# Variants of a helical minibinder against a Mesonia DUF306 protein

Target, a DUF306 domain-containing protein from Mesonia: MKLKGFILLFVAFNLIGCKDSEENSTKALETAAYTVEKVGEMSVEDFKLTMNINLGEDRINGFAGCNDYSGVLNTAEENKLKIMQVVSTRKMCPNAMQAENGFLEALRQTTAYQFSAKKLQFTNAEGKVLIEAKKKK

Starting design, an 80-residue minibinder: SEEEYEKLMALYAERFALLIKMAEEAGGNEELFEQFKKDFEASYNYMEEKGLLNEKLKKFYKKFLKEKEKEFLEFKKKLQ

Here is the predicted structure of the unmutated complex.
């Protein structure tokens, strides 16, 4: 009787303790692929922008709406990040160039990252959200 | 339309300016600047060859490239 009661209490305690409690804002950047949902306050989902982050090689690449791009990631302590040496292909796309320029400017201005509601956000030094992206499955 | 075409040309120049700014922020990286300049000149030559540039756009691009080259060189001097 005591042993059975003890086992039930142990199982109930473990089930309660298994609840998901990880904070979004404390999540570290990881090697992953993302789709970009917003640049500044503008939705850009129709342009199919991507960011492939590779921390092992300190690189980011993807599709910027018209052209493929690649750059060097410089990560630092405390959620800092810089994107440098960006290169791209040279296509001219009448409907996508403005969104591409906006995205490339947002990459240039990025100095930090954070997570909010499980989405990756790139910010400037003042904490203004420049890019919001969702991890690809 | 010619108006839409001129807007596209301005957006292309804007992208080049963004890339040059990134080369400046990468410590005045000369190799990166020369790569972007070479790409811009190749695109200009292609468009000229295809008859896609009127005289207004030719003047704009030539002046624009000169100004960005001067800006980059001045930025490099300040770093040294």
């Amino acid at each position: 009787m005591k042993l059975k009661g003890f086992i039930l209490l142990f199982v109930a305690f473990n089930l309660i303790g298994c609840k998901d409690s990880e904070e979004n804002s404390t999540k570290a950047l990881e090697t992953a692929a993302y789709t970009v949902e917003k640049v500044g306050e503008m939705s850009v989902e129709d342009f199919k922008l991507t960011m492939n982050i590779n921390l092992g090689e300190d690189r980011i690449n993807g599709f910027a709406g018209c052209n493929d791009y690649s750059g060097v990631l410089n990560t630092a302590e405390e959620n800092k990040l810089k994107i440098m040496q960006v290169v791209s292909t040279r296509k001219m796309c009448p409907n996508a160039m403005q969104a591409e320029n906006g995205f490339l400017e947002a990459l240039r201005q990025t100095t930090a990252y954070q997570f909010s509601a499980k989405k990756l956000q790139f910010t400037n030094a003042e904490g203004k959200v420049l890019i919001e992206a969702k991890k690809k499955k | 339309s010619e108006e839409e075409y001129e807007k596209l040309m301005a957006l292309y120049a804007e992208r080049f300016a963004l890339l040059i700014k990134m080369a400046e922020e990468a410590g005045g990286n000369e190799e990166l600047f020369e790569q972007f300049k070479k790409d811009f000149e190749a695109s200009y030559n292609y468009m000229e060859e295809k008859g896609l540039l009127n005289e207004k756009l030719k003047k704009f691009y030539k002046k624009f490239l000169k100004e960005k080259e001067k800006e980059f060189l001045e930025f490099k001097k300040k770093l040294q």

The site combined an extended stretch of the target, from M84 to M92, with helical residues from P94 to R108. On the binder's first helix, L8, M9 and Y12 gathered around target M92, while L18 lay against target N101 and E105, and M22 against target V86 and R108. From the second helix, F36 reached target V87. Binder R15, E25 and D39 formed salt bridges with target E100, R108 and R90, respectively.

All structures and effects on binding were computed, not measured. Each mutant was built on, and compared with, the best design so far, called the working design.

## Y5A/M9F

On the first helix, Y5 had no lasting contact with the target, and M9 touched target M92. The pair of changes was likely an improvement, and it became the working design.

Neither new side chain settled against the target, although binder S43 now met target M92. These contacts do not explain the gain or show which change produced it.

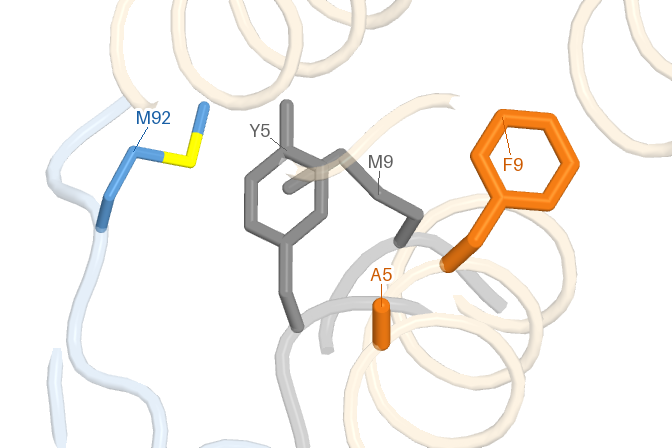
Y5A/M9F near target M92, with old side chains in gray, new ones in orange and the target's residues in blue. In every panel, a dashed line is a polar contact in that particular model; the discussion ignores those that don't recur across predictions.

## E14N/A26I

Binder E14 had hydrogen-bonded to target N101, and A26 had rested against target M84 and Q85. With these first-helix changes, predicted affinity fell sharply.

The mutant could not be placed reliably on the target. Asparagine may have been too short to keep the hydrogen bond, or isoleucine too bulky for the alanine's space.

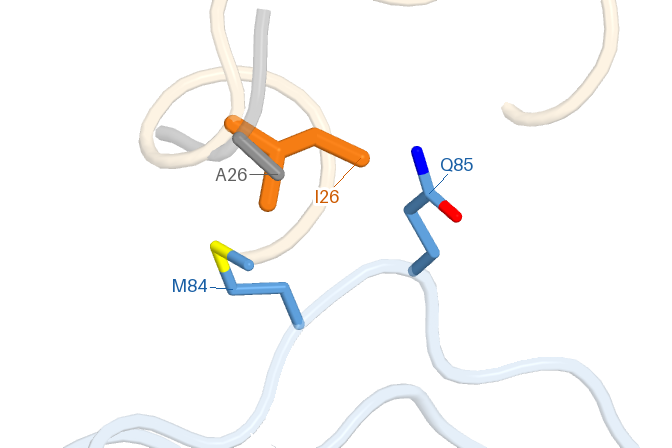
A26I with target M84 and Q85.

## K21R/S43M

Binder K21 lay against the similarly charged target R108, and S43, on the second helix, touched target M92. This mutant was predicted to engage the target about as tightly as the working design, and was not kept.

Both new residues retained the old partners. Binder L8 gained contact with target M92, and Y12 hydrogen-bonded to the target backbone at K91 and M92. Arginine left the like charges side by side, and the added contacts brought no evident net benefit.

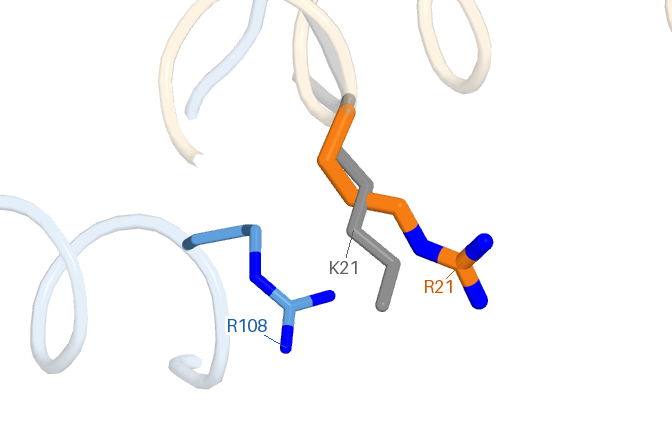
K21R beside target R108.

## E14R/E25M/D39T

All three acidic residues had polar partners on the target: E14 hydrogen-bonded to N101, while E25 and D39 formed salt bridges with R108 and R90. Replacing them was likely a large setback.

No dependable complex emerged. Removing the acids and adding a positive charge plausibly suited this arginine-bearing surface poorly, though no single change can be blamed.

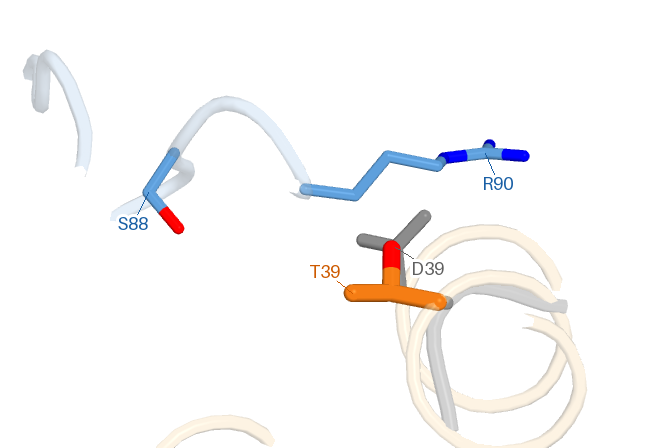
D39T with target S88 and R90, the mutant overlaid on the earlier design's pose.

## L18K/K21Q/A26F

Binder L18 touched target L104, E105 and R108, K21 neighboured target R108, and A26 met target M84 and Q85. When all three were changed, modelled affinity dropped steeply.

The binder's position became uncertain. Lysine may have put a charge where a nonpolar surface was needed, and phenylalanine may have crowded the target near M84.

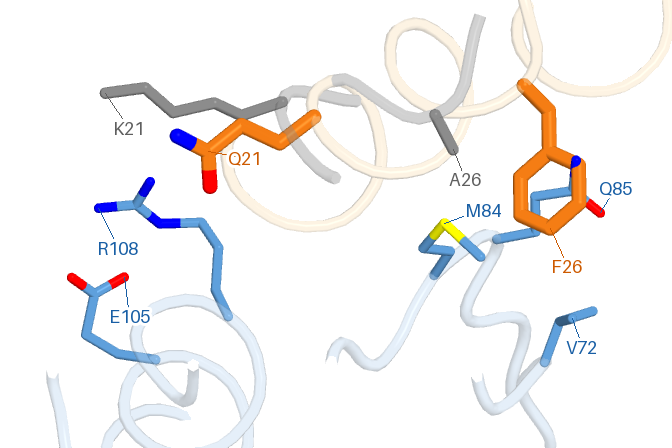
A26F and K21Q, overlaid on the earlier design's pose, with target M84, Q85, E105 and R108.

## K21D/M22Q

Binder K21 and M22 both leaned on target R108, and M22 also covered target V86. The binder bearing K21D/M22Q was expected to hold the target less tightly than the working design.

It adopted a different pose, in which D21 had no stable partner and Q22 only grazed target R90. The charge reversal thus yielded no salt bridge with target R108, perhaps because losing the nonpolar methionine let the helix move.

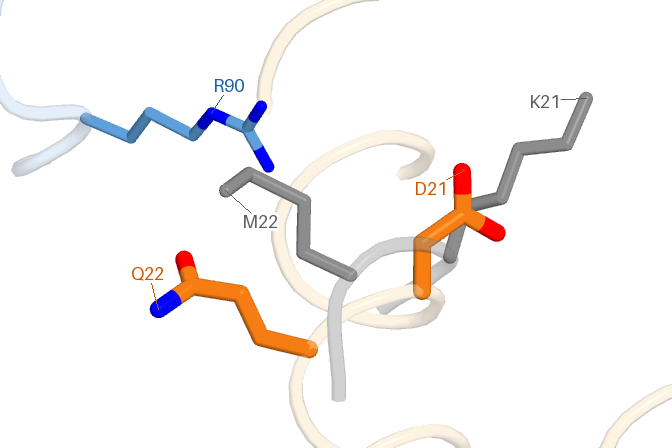
K21D/M22Q with target R90, the old binder overlaid on the new pose.

## S43E

The small binder residue S43 sat against target M92. Changing it to glutamate was likely a major setback.

The prediction offered no trustworthy arrangement of the two chains. One reasonable inference is that a carboxylate, which is costly to remove from water, fitted badly beside the nonpolar methionine.

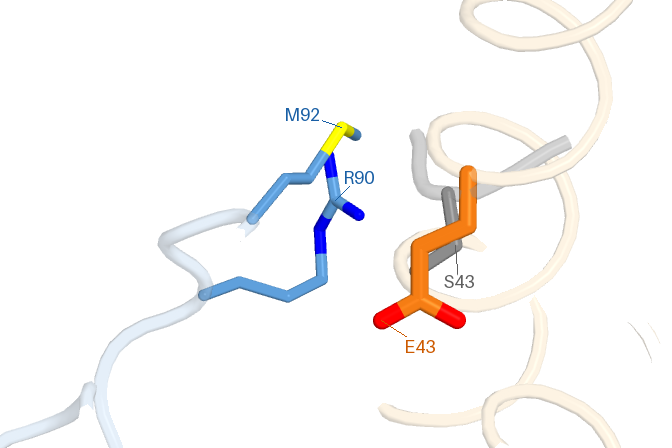
S43E with target R90 and M92.

## S43F

The same serine beside target M92 was next replaced by phenylalanine. Predicted affinity fell.

F43 still touched target M92, and the charge of binder K21 was no longer close to target R108, so the contacts do not explain the decline. Since methionine was tolerated here alongside K21R, a rigid ring may have been harder to accommodate than a flexible chain.

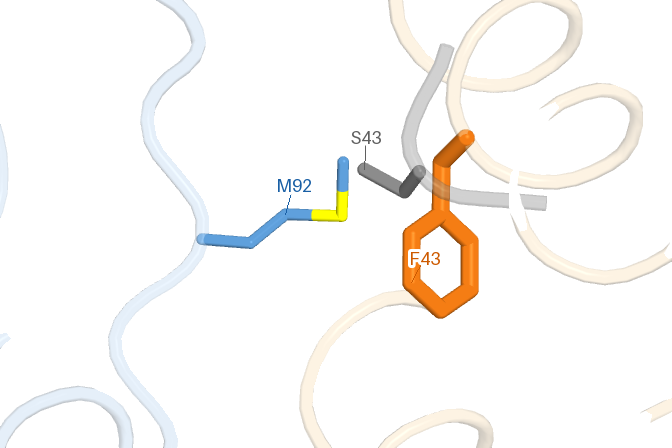
S43F with target M92.

## A42I

On the second helix, A42 only brushed target M92. The binder bearing A42I was predicted to engage the target more tightly than the working design, and took its place.

I42 lay against target R90, as did binder Y12. Target M92 gained binder L8 and M47 as neighbours while losing S43 and Y46. The larger aliphatic side chain probably suited the hydrocarbon stem of the arginine, although the surrounding rearrangement may also have helped.

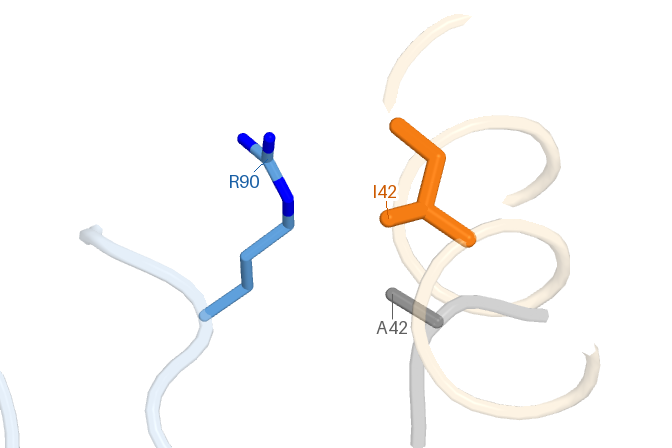
A42I with target R90.

## Y12F

Binder Y12 touched target R90, M92 and M97, and hydrogen-bonded to the backbone of R90. Y12F, which removes only the hydroxyl, was likely a large setback.

The ring kept target M92 and M97 but lost R90. Binder R15 also lost its hydrogen bond to the backbone of target T89, while L18 and M22 gained contact with target L104. In this particular sequence, the hydroxyl may have helped hold the binder against the target loop.

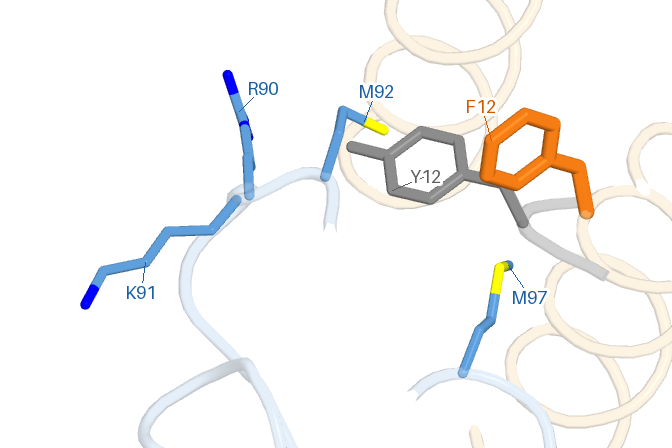
Y12F with target R90, K91, M92 and M97.

## L8Y/M22D/A26W

Along the first helix, L8 touched target M92 and P94, M22 nestled among target I83, V86, L107 and R108, and A26 met target M84. With these substitutions, computed affinity fell a long way.

No binding mode could be assigned with confidence. Aspartate in the methionine's largely nonpolar surroundings is a plausible cause, but either new aromatic residue could also have clashed.

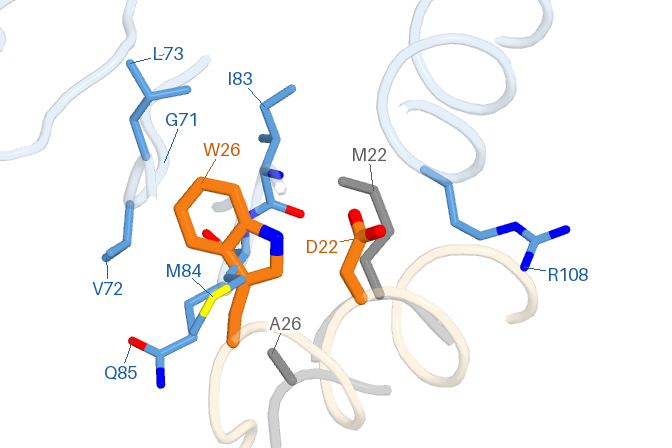
M22D and A26W, overlaid on the earlier design's pose, with target residues including I83, M84, Q85 and R108.

## L18Q/I42Y/N45D

Binder L18 contacted target N101 and E105, I42 contacted target R90, and N45 had no regular target partner. This mutant was predicted to bind far less tightly than the working design.

Its placement was unresolved. A polar group at position 18 or extra bulk at 42 could have been responsible, and this mutant alone could not separate them from N45D.

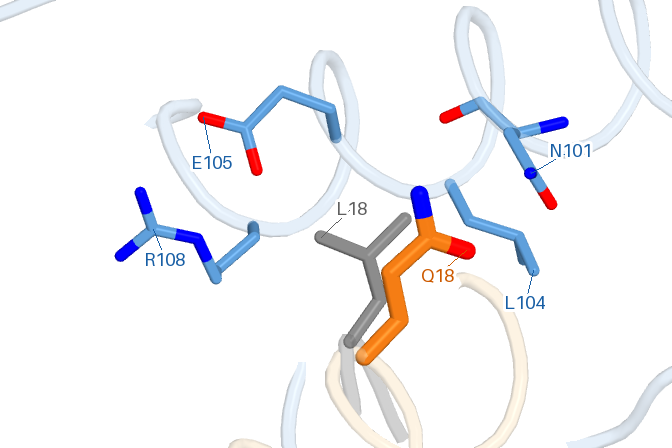
L18Q, overlaid on the earlier design's pose, with target N101, L104, E105 and R108.

## F36D

The ring of F36, on the second helix, covered target V87. Exchanging it for aspartate was likely a severe setback.

D36 formed a salt bridge with target R90 but left V87. Binder Y12 no longer rested on target R90, and E14 lost its hydrogen bond to target N101. The new ion pair apparently could not make up for these losses.

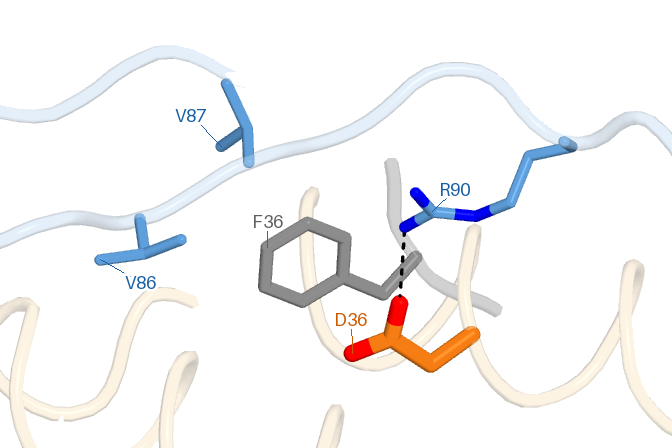
F36D with target V86, V87 and R90.

## F36S

The same ring over target V87 was then exchanged for serine. The binder's expected affinity fell.

S36 made no persistent contact with the target, although binder L18 and M22 gained target L104. Both substitutions at position 36 gave up target V87, which suggests that the nonpolar contact there was valuable.

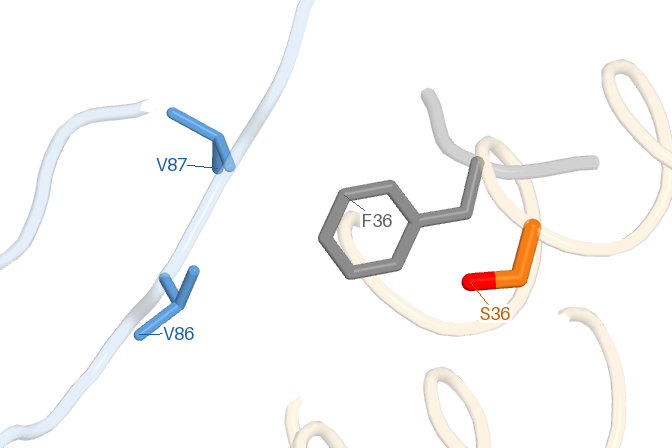
F36S with target V86 and V87.

## Y12F/I42A/N54D

Binder Y12 hydrogen-bonded to the backbone of target R90 and touched target R90, M92 and M97. I42 also met target R90, while N54, in a binder loop, had no consistent target contact. The mutant was predicted to engage the target more tightly than the working design, and all three changes were carried forward.

F12 kept target M92 and M97, A42 reached target R90, and D54 found no partner. Binder L18 and M22 gained target L104, and Y46 regained target M92. The contacts do not readily explain the gain. Because Y12F alone had fared so poorly, its effect seems to have depended on position 42, position 54 or both.

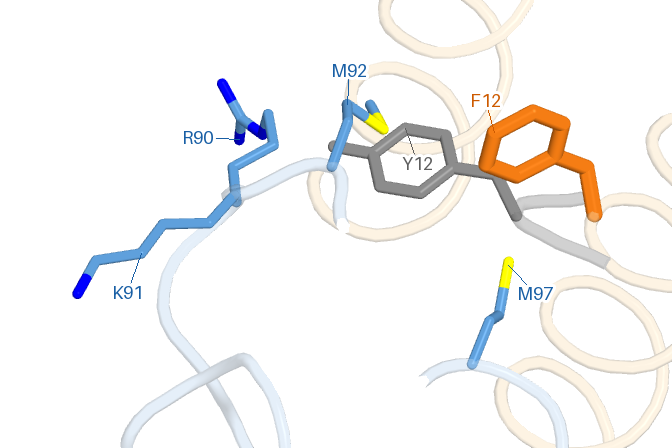
Y12F among target R90, K91, M92 and M97.

## K21Y/M22W/E25Q

All three binder residues touched target R108, E25 through a salt bridge, and M22 also met target V86 and L104. The combination was likely a large setback.

Y21 hydrogen-bonded to target K82, W22 and Q25 hydrogen-bonded to the target backbone at I83 and Q85, and the tryptophan spread across target M84 to V86, L104, L107 and R108. However, the salt bridge disappeared, as did the contact of binder L32 with target Q85. Those losses, or the cost of fitting larger side chains, may have outweighed the new contacts.

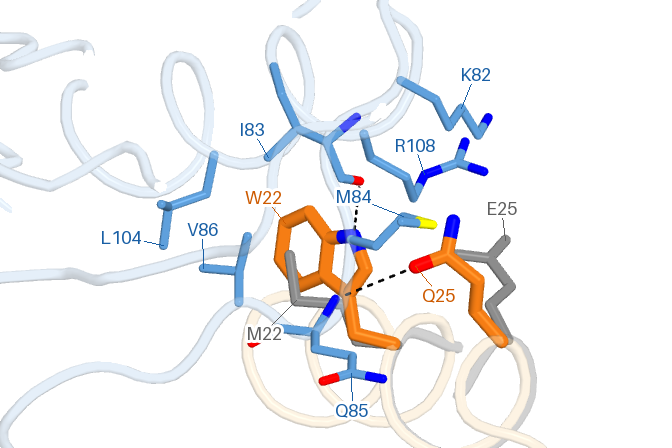
M22W and E25Q with target residues including I83, M84, Q85 and R108, the old binder overlaid on the new pose.

## L18Q

Binder L18 lay against the target helix at N101 and L104. With glutamine in its place, predicted affinity fell sharply.

The mutant had no well-defined position on the target. Glutamine is close to leucine in size, so polarity was the probable cause, consistent with the earlier mutants containing L18K or L18Q.

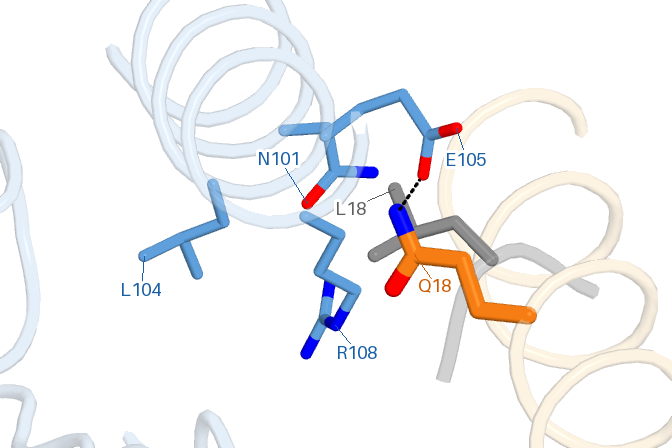
L18Q with target N101, L104, E105 and R108.

## Y5A/M9F/Y12F/N54D

The best design overall came from the Y12F/I42A/N54D mutant, which retained Y5A/M9F and returned position 42 to alanine. It was predicted to bind far better than the start, and its interface was modelled with confidence.

Final sequence: SEEEAEKLFALFAERFALLIKMAEEAGGNEELFEQFKKDFEASYNYMEEKGLLDEKLKKFYKKFLKEKEKEFLEFKKKLQ

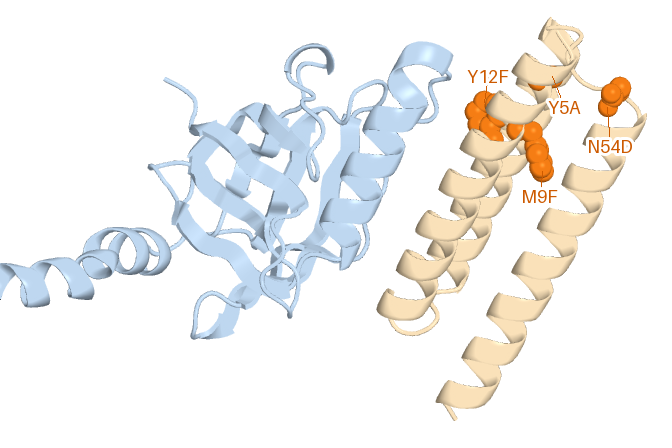
The whole final complex, with the target in pale blue, the binder in pale orange and side chains that differ from the start as orange spheres.

## What the target wants from a binder

The predictions favored a nonpolar centre, with binder L18 and M22 over target L104 and V86, and an aromatic residue at position 12 against target M92 and M97. Whether phenylalanine could replace tyrosine there depended on the rest of the sequence. F36 was preferred to small polar residues, although Q35 supplied the contact with target V87 in the final model.

Around that centre, the favored designs kept binder E14 bonded to target N101, R15 paired with target E100, and E25 and D39 paired with target R108 and R90. These acids were changed only in combinations, and R15 never, so their individual worth is uncertain. Alanine or isoleucine suited position 42, and serine or methionine position 43.

The predictions argued against polar or charged residues at 18 and 36, and probably 22, and against glutamate or phenylalanine at 43. Bulky residues at 26 and tryptophan at 22 also look best avoided, though they were seen only alongside other changes.